A phenylalanine on a helix of the target, an N-acetyltransferase domain-containing protein from Gammaproteobacteria, marks this binding site, along with a neighbouring leucine and a group of lysines and arginines. The starting design is a 65-residue minibinder with three helices. All structures and binding outcomes here are computed rather than measured, and may be mistaken.

Target sequence: MDIRIIKWNEALHIRHTVLWPNKSLLFCKVDGDETATHYGVYLNDKLVSVASIYIEGRVARLRKFATLADFQGRGIGSQLIAQIVSELKKAGVESFWCDARKTAVGFYKKFGMVIQGDEFIKSEVSYFKMEVSL

Starting binder: MSEEKKQQIKRLIYRLYGLHDPDDAEDVFELLMRYKSEGQSAEYEVLMSDISPAAREELERAMRQ

Every substitution is in the binder, and each candidate is built on and compared with the current lead, the best design so far.

## Candidate 1: V46E

Binder Val46, in helix 3, rests against target Leu26. Glutamate here is predicted to stabilize the complex and is kept. It retains that contact, reaches target Ser24 and hydrogen bonds to the Leu26 backbone, probably gaining by pairing a carbon stem for packing with a polar tip.

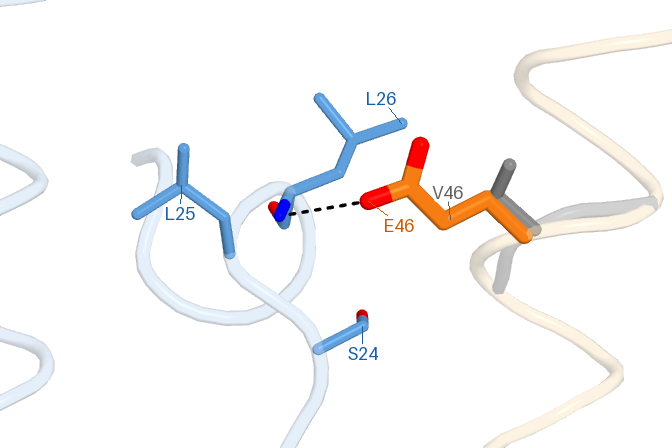
V46E beside target Ser24, Leu25 and Leu26, with the old side chain gray, the new one orange and target residues blue. In every panel, a dashed line is a polar contact in that particular model; the text counts only contacts that most of the models share.

## Candidate 2: H20D and E30N

Binder loop residue His20 touches target Ser123 and hydrogen bonds to it, while Glu30 in helix 2 lies against target Asp31. The modelled interface improves, and both substitutions are adopted. Asp20 stays on Ser123 with less hydrogen bonding, and Asn30 bonds to Asp31. Relief of charge repulsion is a plausible cause, although neither substitution is tested alone.

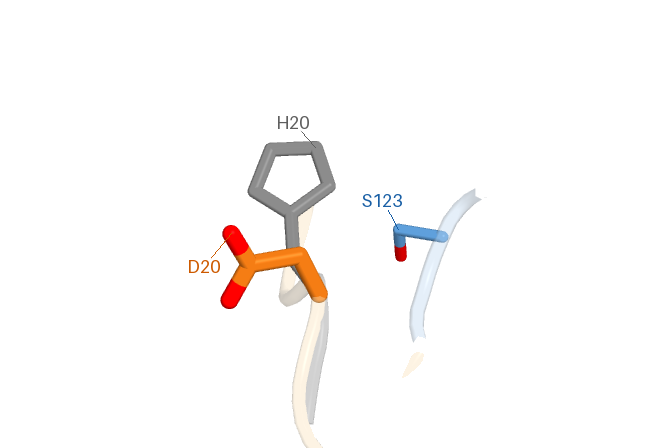
H20D next to target Ser123.

## Candidate 3: Y17M

In binder helix 1, Tyr17 contacts target Phe27 and makes a backbone hydrogen bond to target Lys23. Methionine scores far below the current lead. No reliable binding arrangement emerges, suggesting that a flexible chain cannot replace the aromatic ring against Phe27.

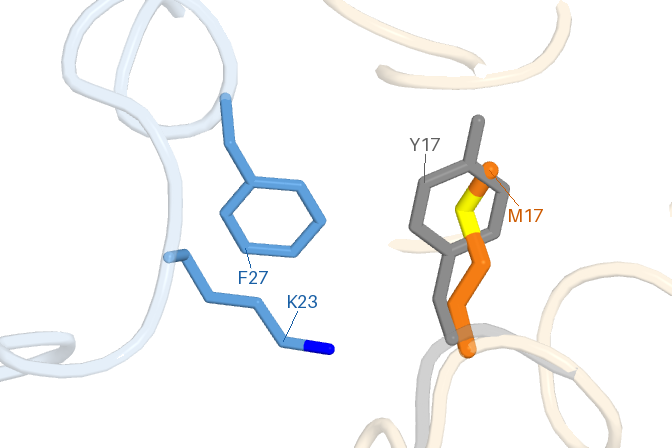
Y17M with target Lys23 and Phe27.

## Candidate 4: D24E and R34H

Both positions lie in binder helix 2. Asp24 touches target Trp20 and forms salt bridges with Arg63 and Lys64; Arg34 pairs with target Asp31 and Glu34. The combination is predicted to destabilize the complex greatly. The binder cannot be placed with confidence, and disturbing either set of charge pairs could be responsible.

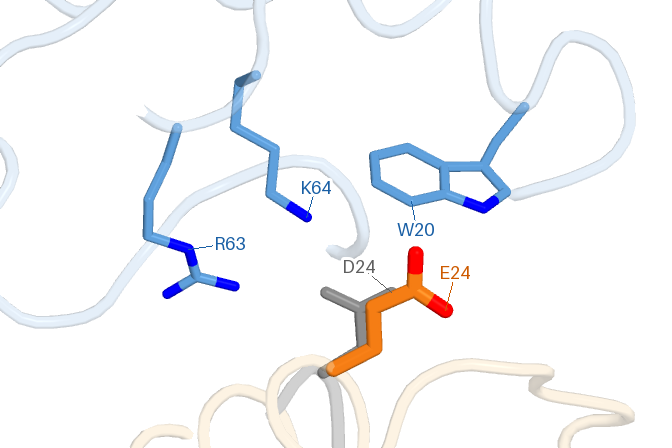
D24E among target Trp20, Arg63 and Lys64.

## Candidate 5: L19I

Leu19, in the binder loop, leans on target Phe27. Isoleucine comes out ahead in the prediction and joins the current lead. It meets the same ring, so the contacts alone do not explain the gain.

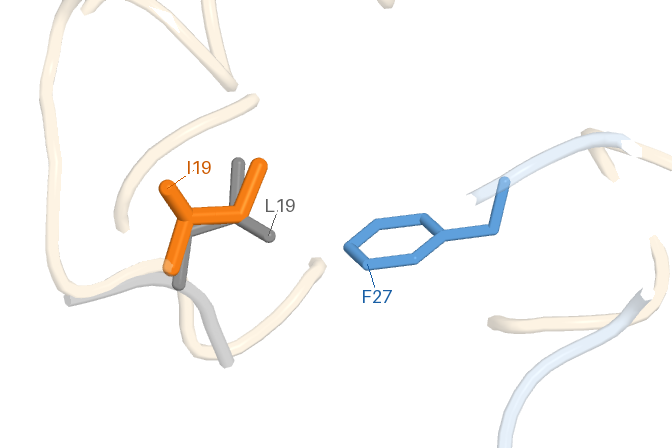
L19I beside target Phe27.

## Candidate 6: R34H

Binder Arg34, which bridges to target Asp31 and Glu34 but sits near the like-charged Lys29, now changes alone. The prediction is essentially unchanged, and arginine stays. Histidine makes no lasting contact, and binder Leu31 loses touch with Asp31. These salt bridges appear dispensable, perhaps because repulsion from Lys29 offsets them. That points to D24E as the likely problem in candidate 4.

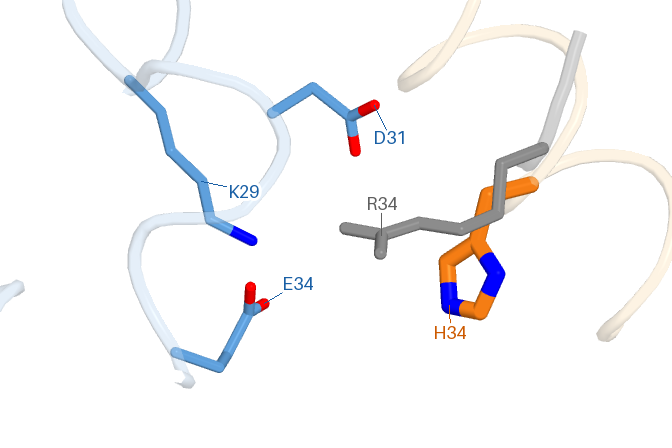
R34H with target Lys29, Asp31 and Glu34.

## Candidate 7: R34A and D50L

Binder Arg34 gives up the charge that pairs with target Asp31 and Glu34. Also replaced is Asp50 in helix 3, which touches target Lys23 and hydrogen bonds to the side chain and backbone of Ser24. This candidate falls far behind in the prediction, with no dependable binding geometry. Since position 34 tolerates histidine, the loss of Asp50's polar tip is the likelier cause, though unproven.

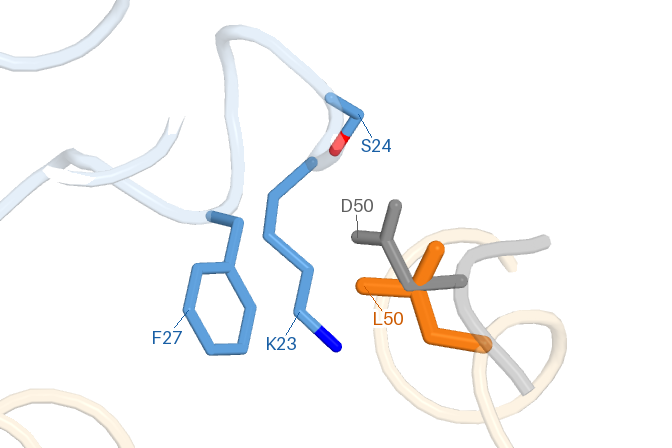
D50L near target Lys23, Ser24 and Phe27.

## Candidate 8: E46D

Binder Glu46 lies against target Ser24 and Leu26 and bonds to the latter's backbone. Shortening it is expected to reduce affinity sharply. Aspartate only grazes those residues, so the benefit of glutamate seems to require reach as well as charge.

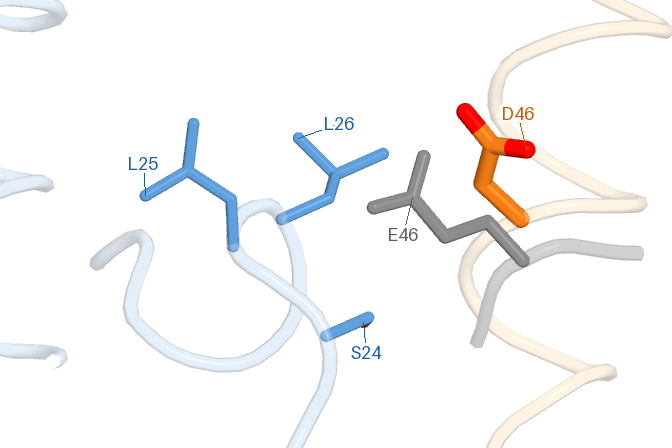
E46D alongside target Ser24, Leu25 and Leu26.

## Candidate 9: D24I

Isoleucine replaces binder Asp24, the partner of target Trp20, Arg63 and Lys64. The modelled interface deteriorates severely. Ile24 contacts target Trp20 and Phe27, but the salt bridges vanish, as does the bond from binder Asp27 to the target Asp31 backbone. Added nonpolar contact apparently cannot compensate for lost charge pairing.

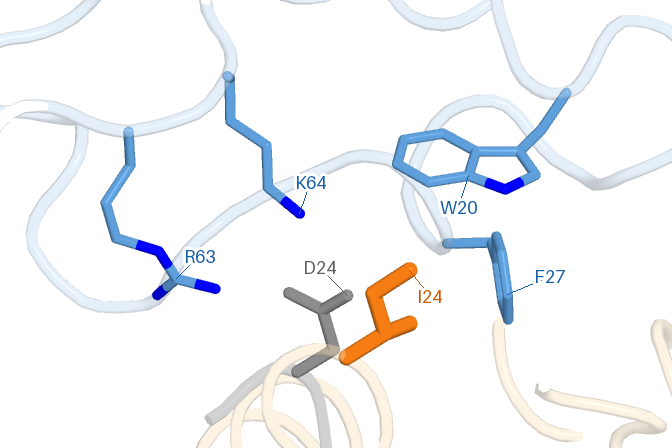
D24I with target Trp20, Phe27, Arg63 and Lys64.

## Candidate 10: D23G and D27L

In binder helix 2, Asp23 pairs with target Arg61 near Asp99. Binder Asp27 touches target Val30, pairs with Arg63 and bonds to the Asp31 backbone. Together the substitutions score far below the current lead and leave the binding mode uncertain. Both remove acids facing arginines, and glycine may also loosen the helix; their effects cannot be separated.

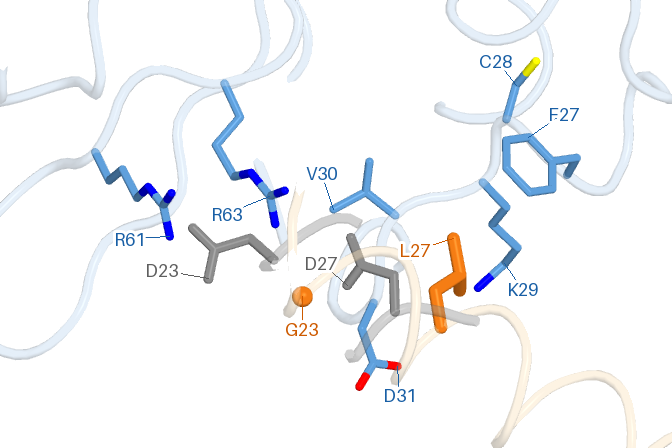
D23G and D27L with target residues including Val30, Asp31, Arg61 and Arg63.

## Candidate 11: P22A

Pro22, at the start of binder helix 2, has no persistent contact with the target. Alanine comes out behind in the prediction. It makes none either, so contacts offer no explanation; proline's rigidity may help position the neighbouring acids.

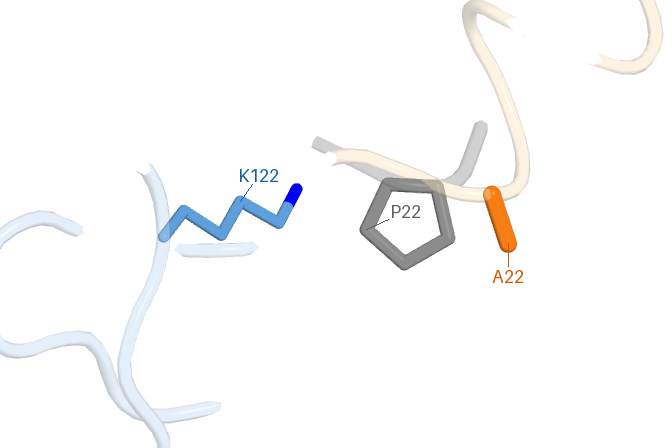
P22A near target Lys122.

## Candidate 12: D20E and D23E

Two binder acids are lengthened: Asp20, which in the current lead simply touches target Ser123, and Asp23, which pairs with target Arg61. The change is expected to enhance affinity, and both are carried forward. Glu20 makes a backbone hydrogen bond to Ser123, while Glu23 adds a salt bridge to target Lys122, though still near Asp99. Binder Glu46 also gains a bond to the target Leu25 backbone. Longer reach may help, but neither substitution can be credited alone.

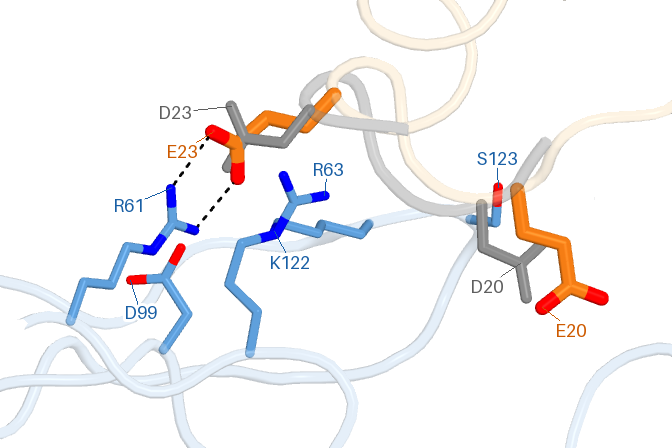
D20E and D23E with target Arg61, Arg63, Asp99, Lys122 and Ser123.

## Candidate 13: I19A and E46T

Binder Ile19 sits against target Phe27, and Glu46 bonds to the backbone of target Leu25 and Leu26. A large destabilization of the complex is predicted, with no trustworthy placement of the binder. Both side chains shrink, so lost packing, lost hydrogen bonds or both may be responsible.

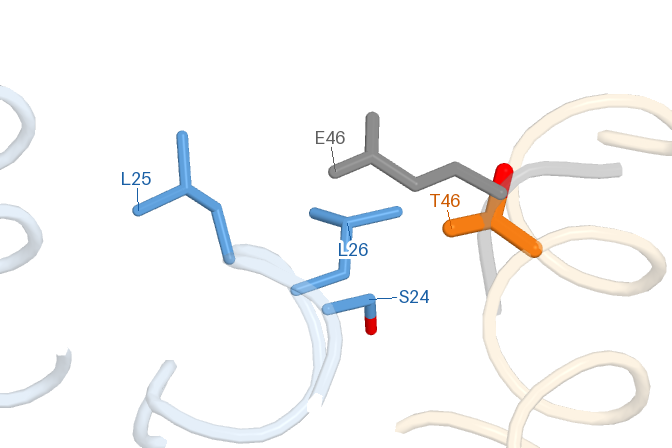
E46T beside target Ser24, Leu25 and Leu26.

## Candidate 14: L47H

Leu47 in binder helix 3 nestles against target Leu26 and Phe27. With histidine, the modelled interface deteriorates greatly. His47 keeps only Phe27. Binder Asp27 gains packing against target Asp31, but binder Arg34, Tyr35 and Glu46 lose polar links to target Asp31, Lys29 and Leu25, respectively. A polar ring probably fits this hydrophobic patch poorly and unsettles its surroundings.

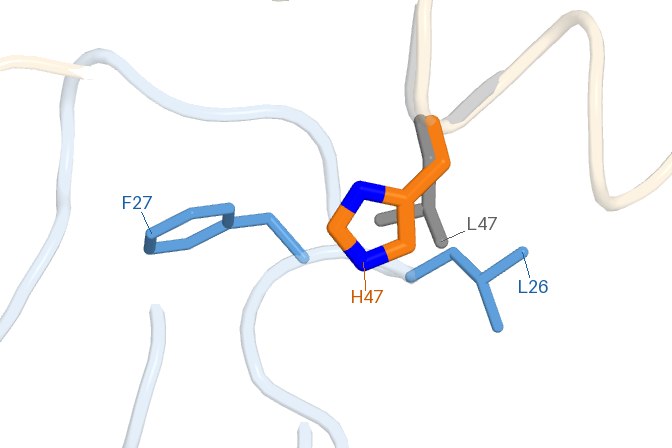
L47H against target Leu26 and Phe27.

## Candidate 15: Y14M and D50Y

Tyr14 in binder helix 1 hydrogen bonds to target Ser123, as binder Asp50 does to target Ser24. The candidate scores far below the current lead, and its docking is unresolved. Methionine lacks the hydroxyl, and tyrosine may be too bulky at position 50; either could account for the drop.

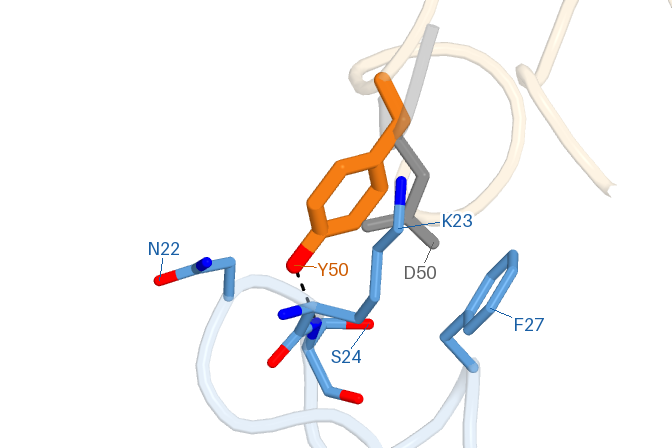
D50Y with target Asn22, Lys23, Ser24 and Phe27.

## Candidate 16: D24R

This substitution reverses the charge of binder Asp24, which pairs with target Arg63 and Lys64 beside Trp20. It is expected to reduce affinity substantially. Arg24 touches target Trp20 and Phe27 and bonds to the backbone of Phe27 and Lys29, but lies close to the positive Lys64. Binder Glu23 and Asp27 gain salt bridges, while Asp27 and Asn30 lose hydrogen bonds to target Asp31. The new contacts seem insufficient to offset repulsion and lost pairing.

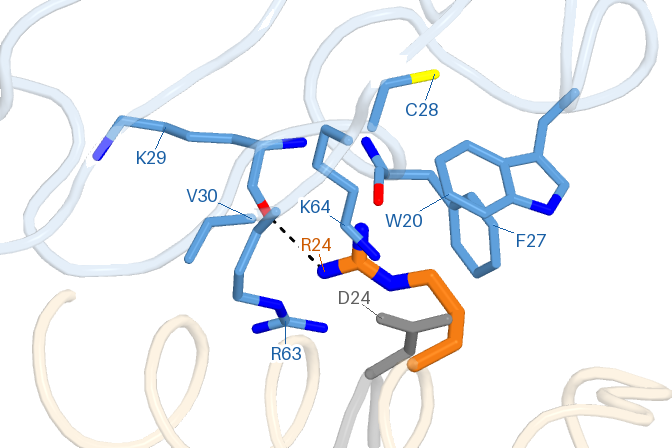
D24R among target Trp20, Phe27, Lys29, Arg63 and Lys64.

## What the predictions favor

The best design is candidate 12, which carries L19I, H20E, D23E, E30N and V46E relative to the start and comes out far ahead of it in the prediction.

Final binder: MSEEKKQQIKRLIYRLYGIEDPEDAEDVFNLLMRYKSEGQSAEYEELMSDISPAAREELERAMRQ

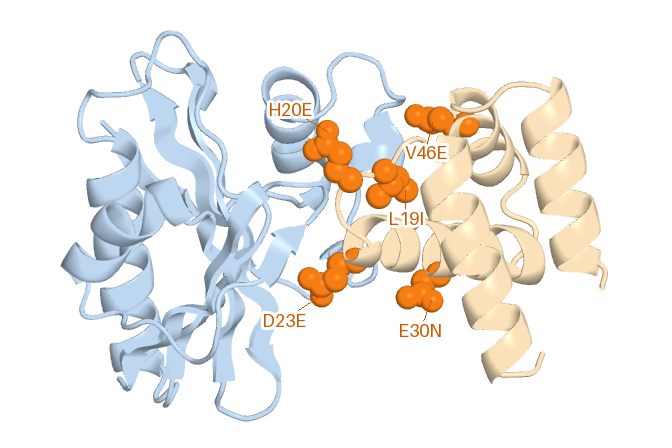
The final complex, with the target pale blue, the binder pale orange and side chains that differ from the start as orange spheres.

Around target Leu26 and Phe27, the predictions favor an aromatic and aliphatic surface, supplied by binder Tyr17, Ile19 and Leu47. Beside it, target Ser24 and the following backbone suit hydrogen bond acceptors: a long glutamate at binder position 46 and probably aspartate at 50, which is changed only in pairs.

Target Arg61, Arg63, Lys64 and Lys122 call for acids at binder positions 21, 23, 24 and 27. The evidence is clearest for aspartate at 24, where even glutamate appears unsuitable; position 21 is untested. Paired substitutions support glutamates at binder positions 20 and 23, and neutral asparagine at 30, opposite target Asp31. Proline is preferred to alanine at 22, whereas the salt bridges of binder Arg34 seem optional.

The predictions argue against shortening binder Glu46, exchanging Tyr17 for a flexible chain, putting a polar ring at 47, or placing a hydrophobic or positive side chain at 24, even when it adds contacts.